# Tuning a minibinder against ClpS

The surface this binder covers on ClpS, the bacterial ATP-dependent Clp protease adapter protein, is part helix and part loop. It mixes acidic side chains with methionines, tyrosines and histidines, and the 72-residue minibinder meets it with two helices.

Target sequence: MSGLKDSGVMETTREKQKQALKPPRKYKVILNNDDYTPMDFVIEVLMKFFNMDSERATDVMYRVHHEGRAVCGIYPADIAYTKVEQVNRFARDNEHPLLCSCEQE

Starting binder: QSEEEEIREMMEMFESDYIRKSRKREEYLRRRRRRRGHNRRRRRRPAVSEEALSEYLRLMYRFVRRLLRRRQ

Here is the predicted structure of the unmutated complex.
Amino acid sequence: MSGLKDSGVMETTREKQKQALKPPRKYKVILNNDDYTPMDFVIEVLMKFFNMDSERATDVMYRVHHEGRAVCGIYPADIAYTKVEQVNRFARDNEHPLLCSCEQE
Amino acid sequence: QSEEEEIREMMEMFESDYIRKSRKREEYLRRRRRRRGHNRRRRRRPAVSEEALSEYLRLMYRFVRRLLRRRQ
């Protein structure tokens, strides 16, 4: 029992919830299909930003094309957001509307 | 035999997709230039360059070949 430990119990319980009961949040980083971005650019993005070899990048590009979107990787929140920003900036610098997004796993 | 046919079909898809998207991008850029009130200054962009298409297809062929070689 730990009711009297207001700060101790509540903070200990909250700290355990923050540390033990809250698994590390993972985010899917996703590429979305569009009718403008060339397929070789998608492959380049996958290899450059998601550490894929050409075979896997080609497979994932194919999924983006046929299924409309595909998961490129699963990362902790800060890494996922960084990937999204980097990919979208890279795409815009190359005048492509390719959209990278993320969502919680 | 069927591997060669699979490669040919994939390359045909890549080619048609590239041409279609190149045309859409050219139309988008033309519309953007028209909205700004002139469309002559930047008319040096061909819709589909034979050289660019050829280079694109050579690249895509290498990707497909690597994919198929991995199965070995």

All structures and changes in binding described here are computed predictions, not measurements. Each variant is made from, and compared with, the best design so far, called the parent.

## 1. S16->R

Binder S16, in helix 1, makes no steady contact with the target. How would you summarise the predicted effect of S16->R on binding?

Prediction: Greatly enhanced binding.

R16 makes no steady contact either, although binder L59 now rests against target I43. Added positive charge may suit this acidic surface, but the contacts do not explain so large a gain. This variant becomes the parent.

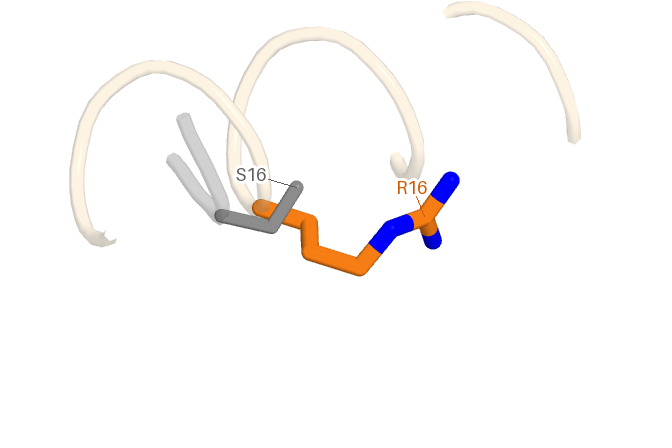
S16->R, with the old side chain in gray and the new one in orange; target residues, blue in these close-ups, are too distant to appear here. The close-ups each come from a single predicted structure, whose polar contacts are dashed; the description keeps to bonds found in a majority of the models.

## 2. Y56->V

Binder Y56, in helix 2, lies against target M39 and D40. Is Y56->V expected to raise, lower or preserve binding?

Prediction: It lowers it sharply.

V56 only grazes D40. Other contacts rearrange, with binder D17 losing its hydrogen bond to target H65. Valine is probably too short to cover M39 as the ring does. The parent stays.

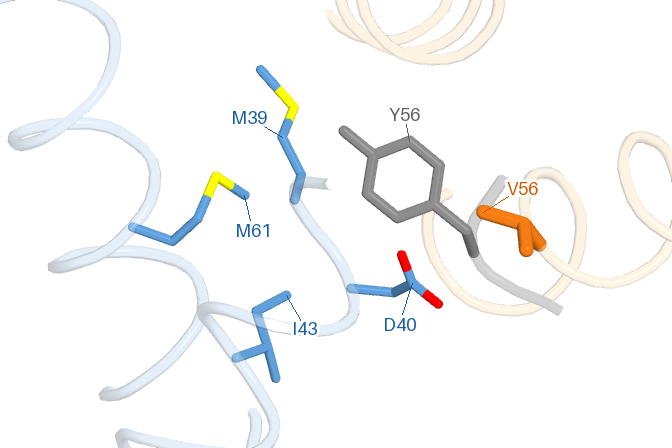
Y56->V beside target M39, D40, I43 and M61.

## 3. Y18->H + L29->H

In binder helix 1, Y18 touches target P38 and hydrogen-bonds to D40, while L29 leans on target E95. Is predicted binding stronger or weaker with Y18->H + L29->H?

Prediction: Much weaker.

The model finds no reliable placement for this variant. Histidine may fail to reach D40 from position 18, or be too polar at 29, but the two mutations cannot be judged separately. Neither is kept.

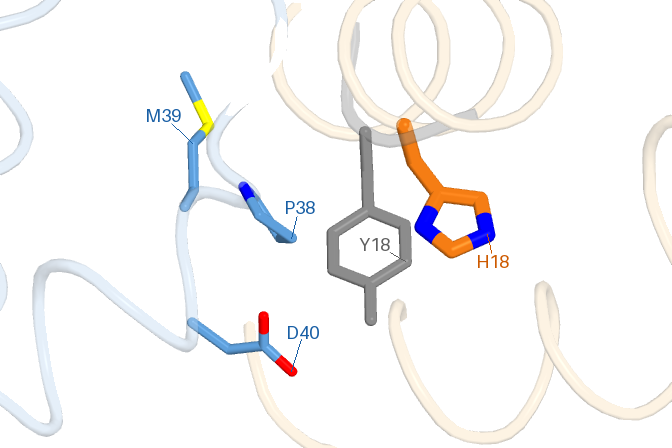
Y18->H, one of the two mutations, near target P38, M39 and D40.

## 4. E15->P

Binder E15 sits in helix 1 with no lasting target contact. Is modelled binding preserved in the E15->P variant?

Prediction: No, it is greatly reduced.

No trustworthy bound structure emerges. Proline lacks the backbone NH that a helix needs, so it probably distorts the stretch carrying binder D17 and Y18. The mutation is dropped.

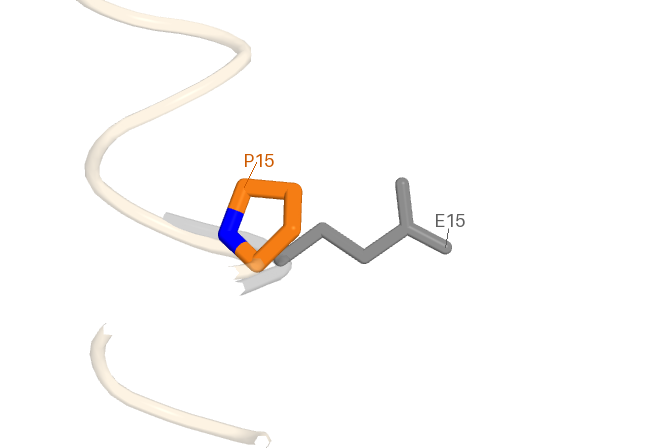
E15->P laid onto the parent's pose, with no target residue near enough to draw.

## 5. F63->Y

Binder F63, in helix 2, nestles against target T58, D59 and Y62. Would the F63->Y variant be expected to lose grip on the target?

Prediction: No, its grip would tighten.

Y63 still touches T58 and D59, gives up Y62 in this model, and hydrogen-bonds to D59. The salt bridge to target E95 also passes from binder R33 to R32. The likely benefit is a hydroxyl placed beside a carboxylate. This variant is the new parent.

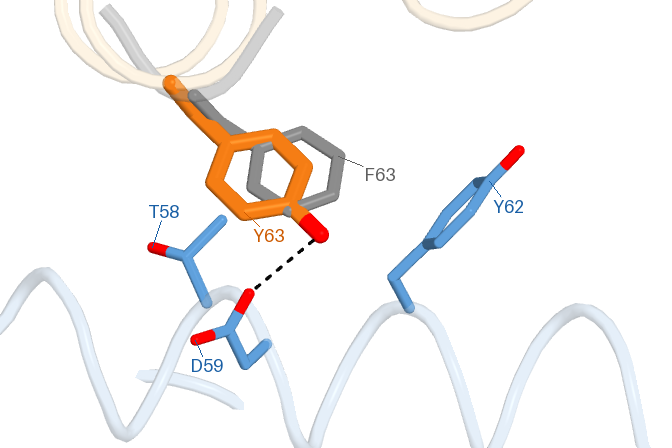
F63->Y beside target T58, D59 and Y62.

## 6. Y18->F

Binder Y18 contacts target P38 and D40, with a hydrogen bond to the latter. Does Y18->F enhance predicted binding?

Prediction: No, it is greatly diminished.

The complex can no longer be modelled with confidence. Only the hydroxyl is removed, which suggests that its bond to D40 anchors the binder. That would also fit the result with histidine in variant 3. Y18 stays.

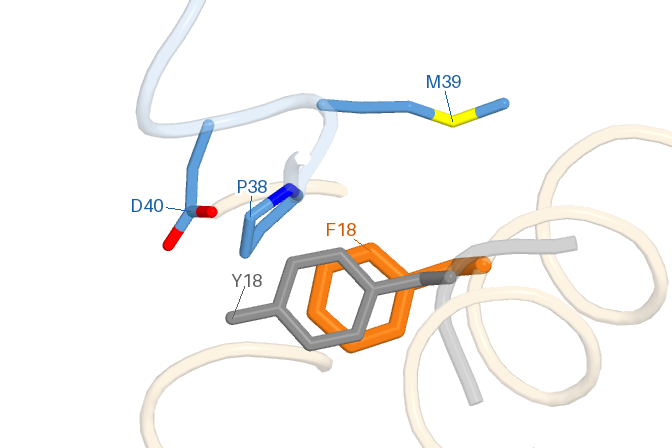
Y18->F near target P38, M39 and D40.

## 7. Y56->F

The ring of binder Y56 covers target M39 and D40. What does Y56->F mean for predicted binding?

Prediction: Essentially unaltered binding.

F56 keeps both contacts and also reaches target M61. Unlike position 18, this site seems to use the ring and have little need for the hydroxyl. With no clear gain, the parent is retained.

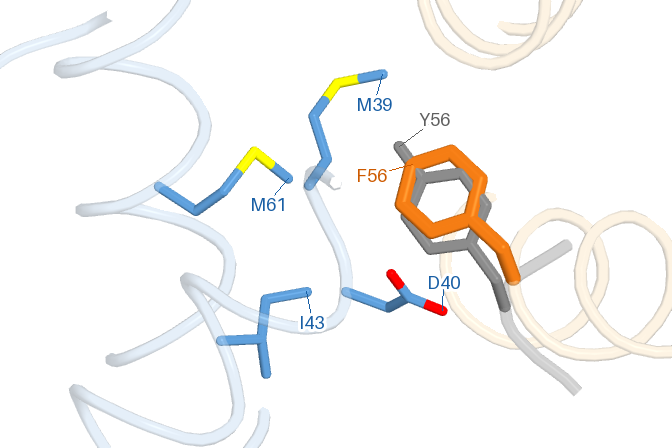
Y56->F among target M39, D40, I43 and M61.

## 8. L29->V + Y56->F

Binder L29 touches target E95, and binder Y56 touches M39 and D40. Does L29->V + Y56->F raise, lower or preserve computed binding?

Prediction: It raises it.

Both new residues keep those partners. Binder Y28 now settles against target Y36, H96 and P97, although binder K24 loses its salt bridge to D35 and R25 its hydrogen bond to H96.

Since Y56->F alone changes little, the gain probably comes from L29->V or from the pairing. The smaller valine may let its neighbour Y28 approach the target's loops. Both mutations enter the parent.

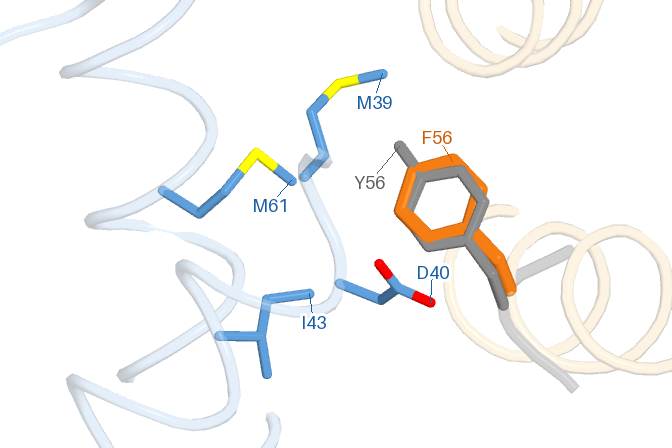
Y56->F, one of the two mutations, with target M39, D40, I43 and M61.

## 9. D17->Y

Binder D17, in helix 1, touches target H65 and hydrogen-bonds to it. Should we expect stronger or weaker binding from D17->Y?

Prediction: Far weaker.

The variant has no dependable bound position, so its contacts are unknown. A bulky ring plausibly crowds the interface while sacrificing the carboxylate's bond to H65. D17 is kept.

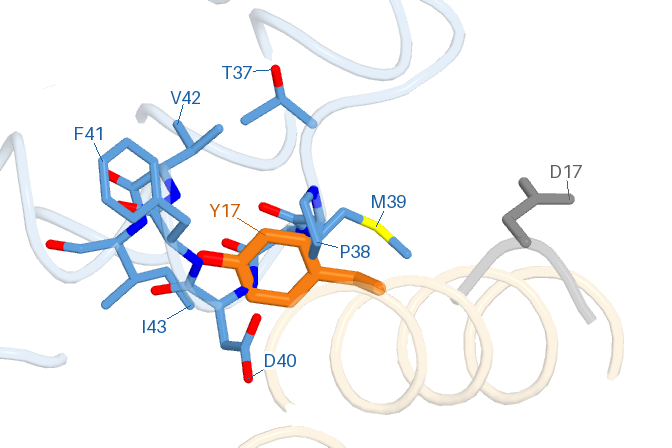
D17->Y laid onto the parent's pose, beside target residues T37 through I43.

## 10. E50->Q + S54->A

Binder E50 and S54 are in helix 2, and neither holds a steady target contact. Is predicted binding preserved with E50->Q + S54->A?

Prediction: Yes, essentially preserved.

Q50 and A54 also stay clear of the target. Mild changes away from the interface seem to be tolerated here, but they are not carried forward.

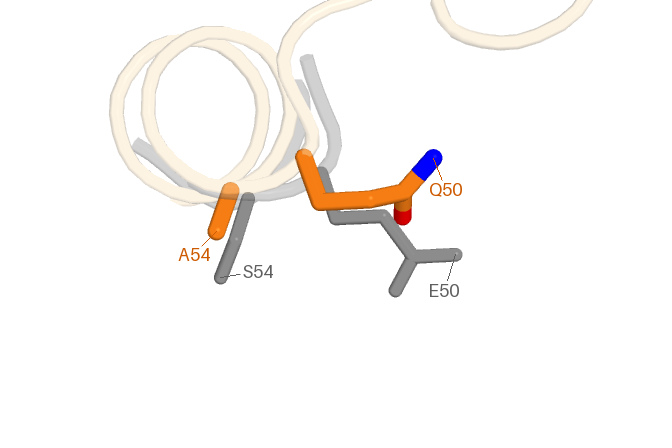
E50->Q + S54->A, with no target residue close enough to show.

## 11. F56->M

Binder F56 rests on target M39 and D40. Would F56->M loosen the modelled grip?

Prediction: Yes, it would loosen considerably.

M56 touches D40 and I43 but leaves M39. Helix 1 trades contacts too, losing those between binder F14 and target Y62 and the hydrogen bond from binder K21 to H65. Hydrophobicity alone appears insufficient, as a flexible chain lacks the ring's broad, flat face. F56 remains.

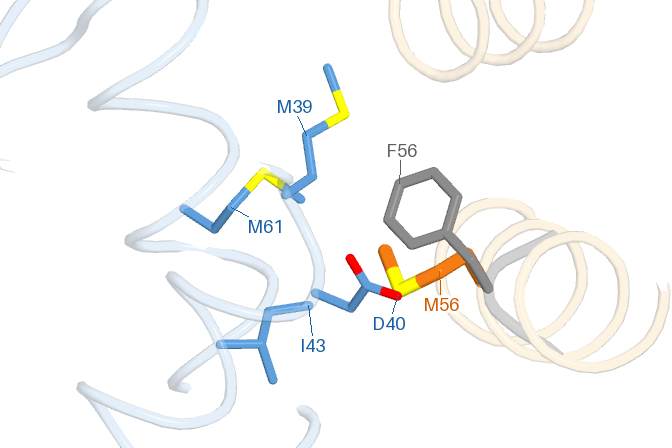
F56->M beside target M39, D40, I43 and M61.

## 12. R70->Q

Binder R70, near the end of helix 2, forms a salt bridge with target D59. Is binding predicted to be enhanced by R70->Q?

Prediction: No, it is essentially unaltered.

Q70 has no steady partner, while binder M13 picks up target H66. The bridge may be worth little because it lies at the edge of the interface, where water can compete. The parent is unchanged.

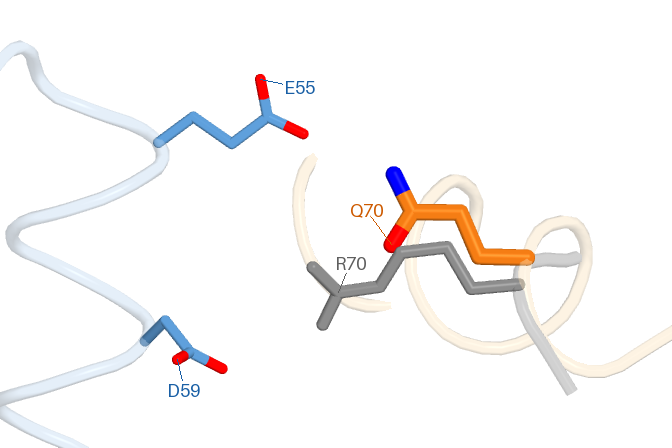
R70->Q near target E55 and D59.

## 13. K24->E

Binder K24, in helix 1, lies along target D35 and Y36. How would you sum up the computed effect of K24->E?

Prediction: Reduced binding.

E24 keeps only Y36. Binder Y28 slips off target H96, though R25 regains a hydrogen bond there. Placing a negative charge beside D35 probably causes repulsion, so K24 stays.

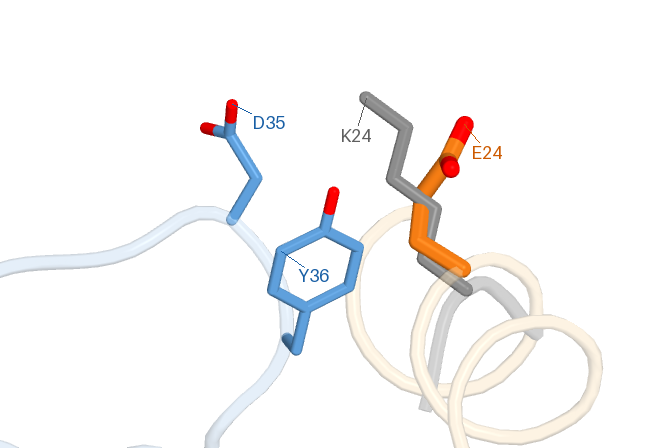
K24->E next to target D35 and Y36.

## 14. Y28->H

Binder Y28, in helix 1, spans target Y36, H96 and P97. Will Y28->H raise, lower or preserve predicted binding?

Prediction: It lowers it.

H28 reaches only Y36, and binder V29 and R33 both let go of target E95. A restored salt bridge between binder K24 and target D35 does not make up the difference. The smaller, more polar ring seems unable to bridge the two loops. Y28 is retained.

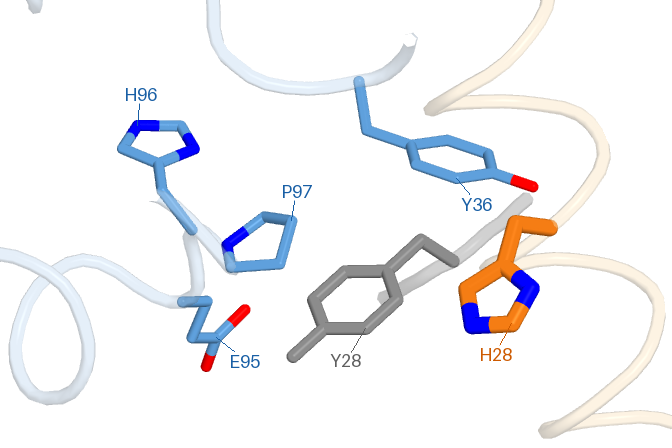
Y28->H with target Y36, E95, H96 and P97.

## 15. F56->V

Binder F56 sits over target M39 and D40. Which word fits the expected binding of F56->V, stronger or weaker?

Prediction: Weaker, by a wide margin.

V56 touches only D40 and the binder shifts, separating its F14 from target Y62 and its D17 from H65. As in variants 2 and 11, losing the ring means losing its contact with M39, which may help seat the whole binder. The parent stands.

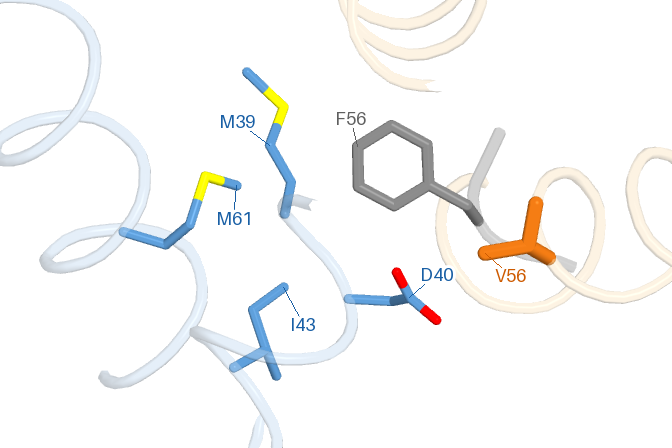
F56->V near target M39, D40, I43 and M61.

## 16. F56->Y

The partners of binder F56 are again target M39 and D40. Does F56->Y preserve modelled binding?

Prediction: Yes, it is about the same.

Y56 holds both contacts, while binder Y18 adds target P38 and K21 adds M39. The two rings appear interchangeable, which further points to L29->V as the useful mutation in variant 8. The parent keeps F56.

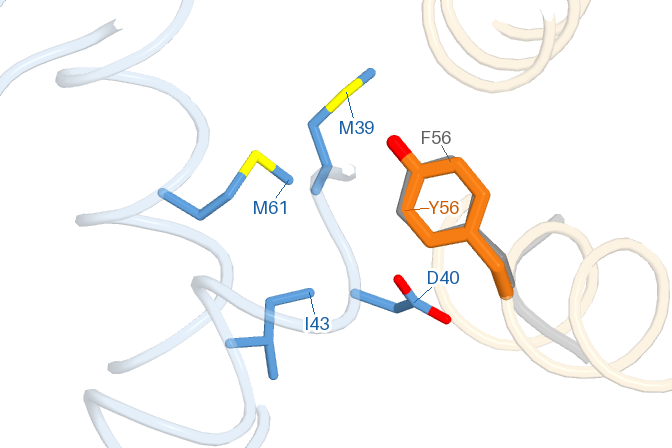
F56->Y among target M39, D40, I43 and M61.

## What ClpS wants from a binder

The best design is variant 8, carrying S16->R + L29->V + Y56->F + F63->Y. Its interface is modelled with confidence, and it is predicted to bind far better than the starting design.

Final binder: QSEEEEIREMMEMFERDYIRKSRKREEYVRRRRRRRGHNRRRRRRPAVSEEALSEFLRLMYRYVRRLLRRRQ

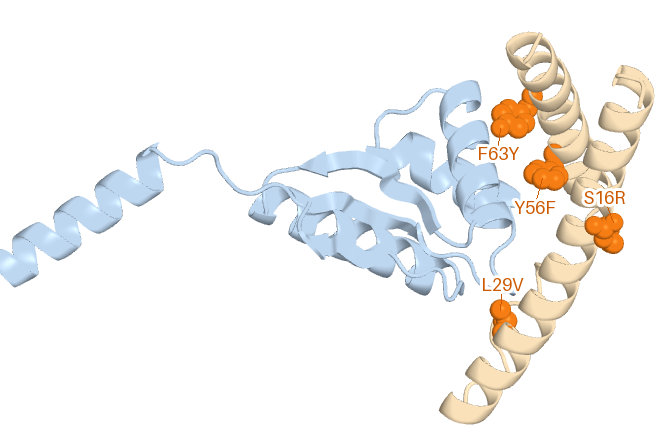
The final complex, with the target in pale blue, the binder in pale orange and side chains that differ from the start as orange spheres.

The predictions favor aromatic rings at four binder positions. Position 56 takes phenylalanine or tyrosine over target M39 and D40. Tyrosine is preferred at 18 and 63, where it hydrogen-bonds to target D40 and D59, and at 28, where it spans target Y36, H96 and P97.

Around these rings, the predictions favor aspartate at binder position 17 for target H65, lysine at 24 beside target D35, and probably valine at 29 against target E95. Arginine at 16 is also favored, for reasons the contacts leave open. Binder positions 50, 54 and 70 tolerate the mild substitutions tried.

The models argue against valine or methionine at 56, removing the hydroxyl at 18, histidine at 28, a bulky ring at 17, an acid at 24, and proline within helix 1.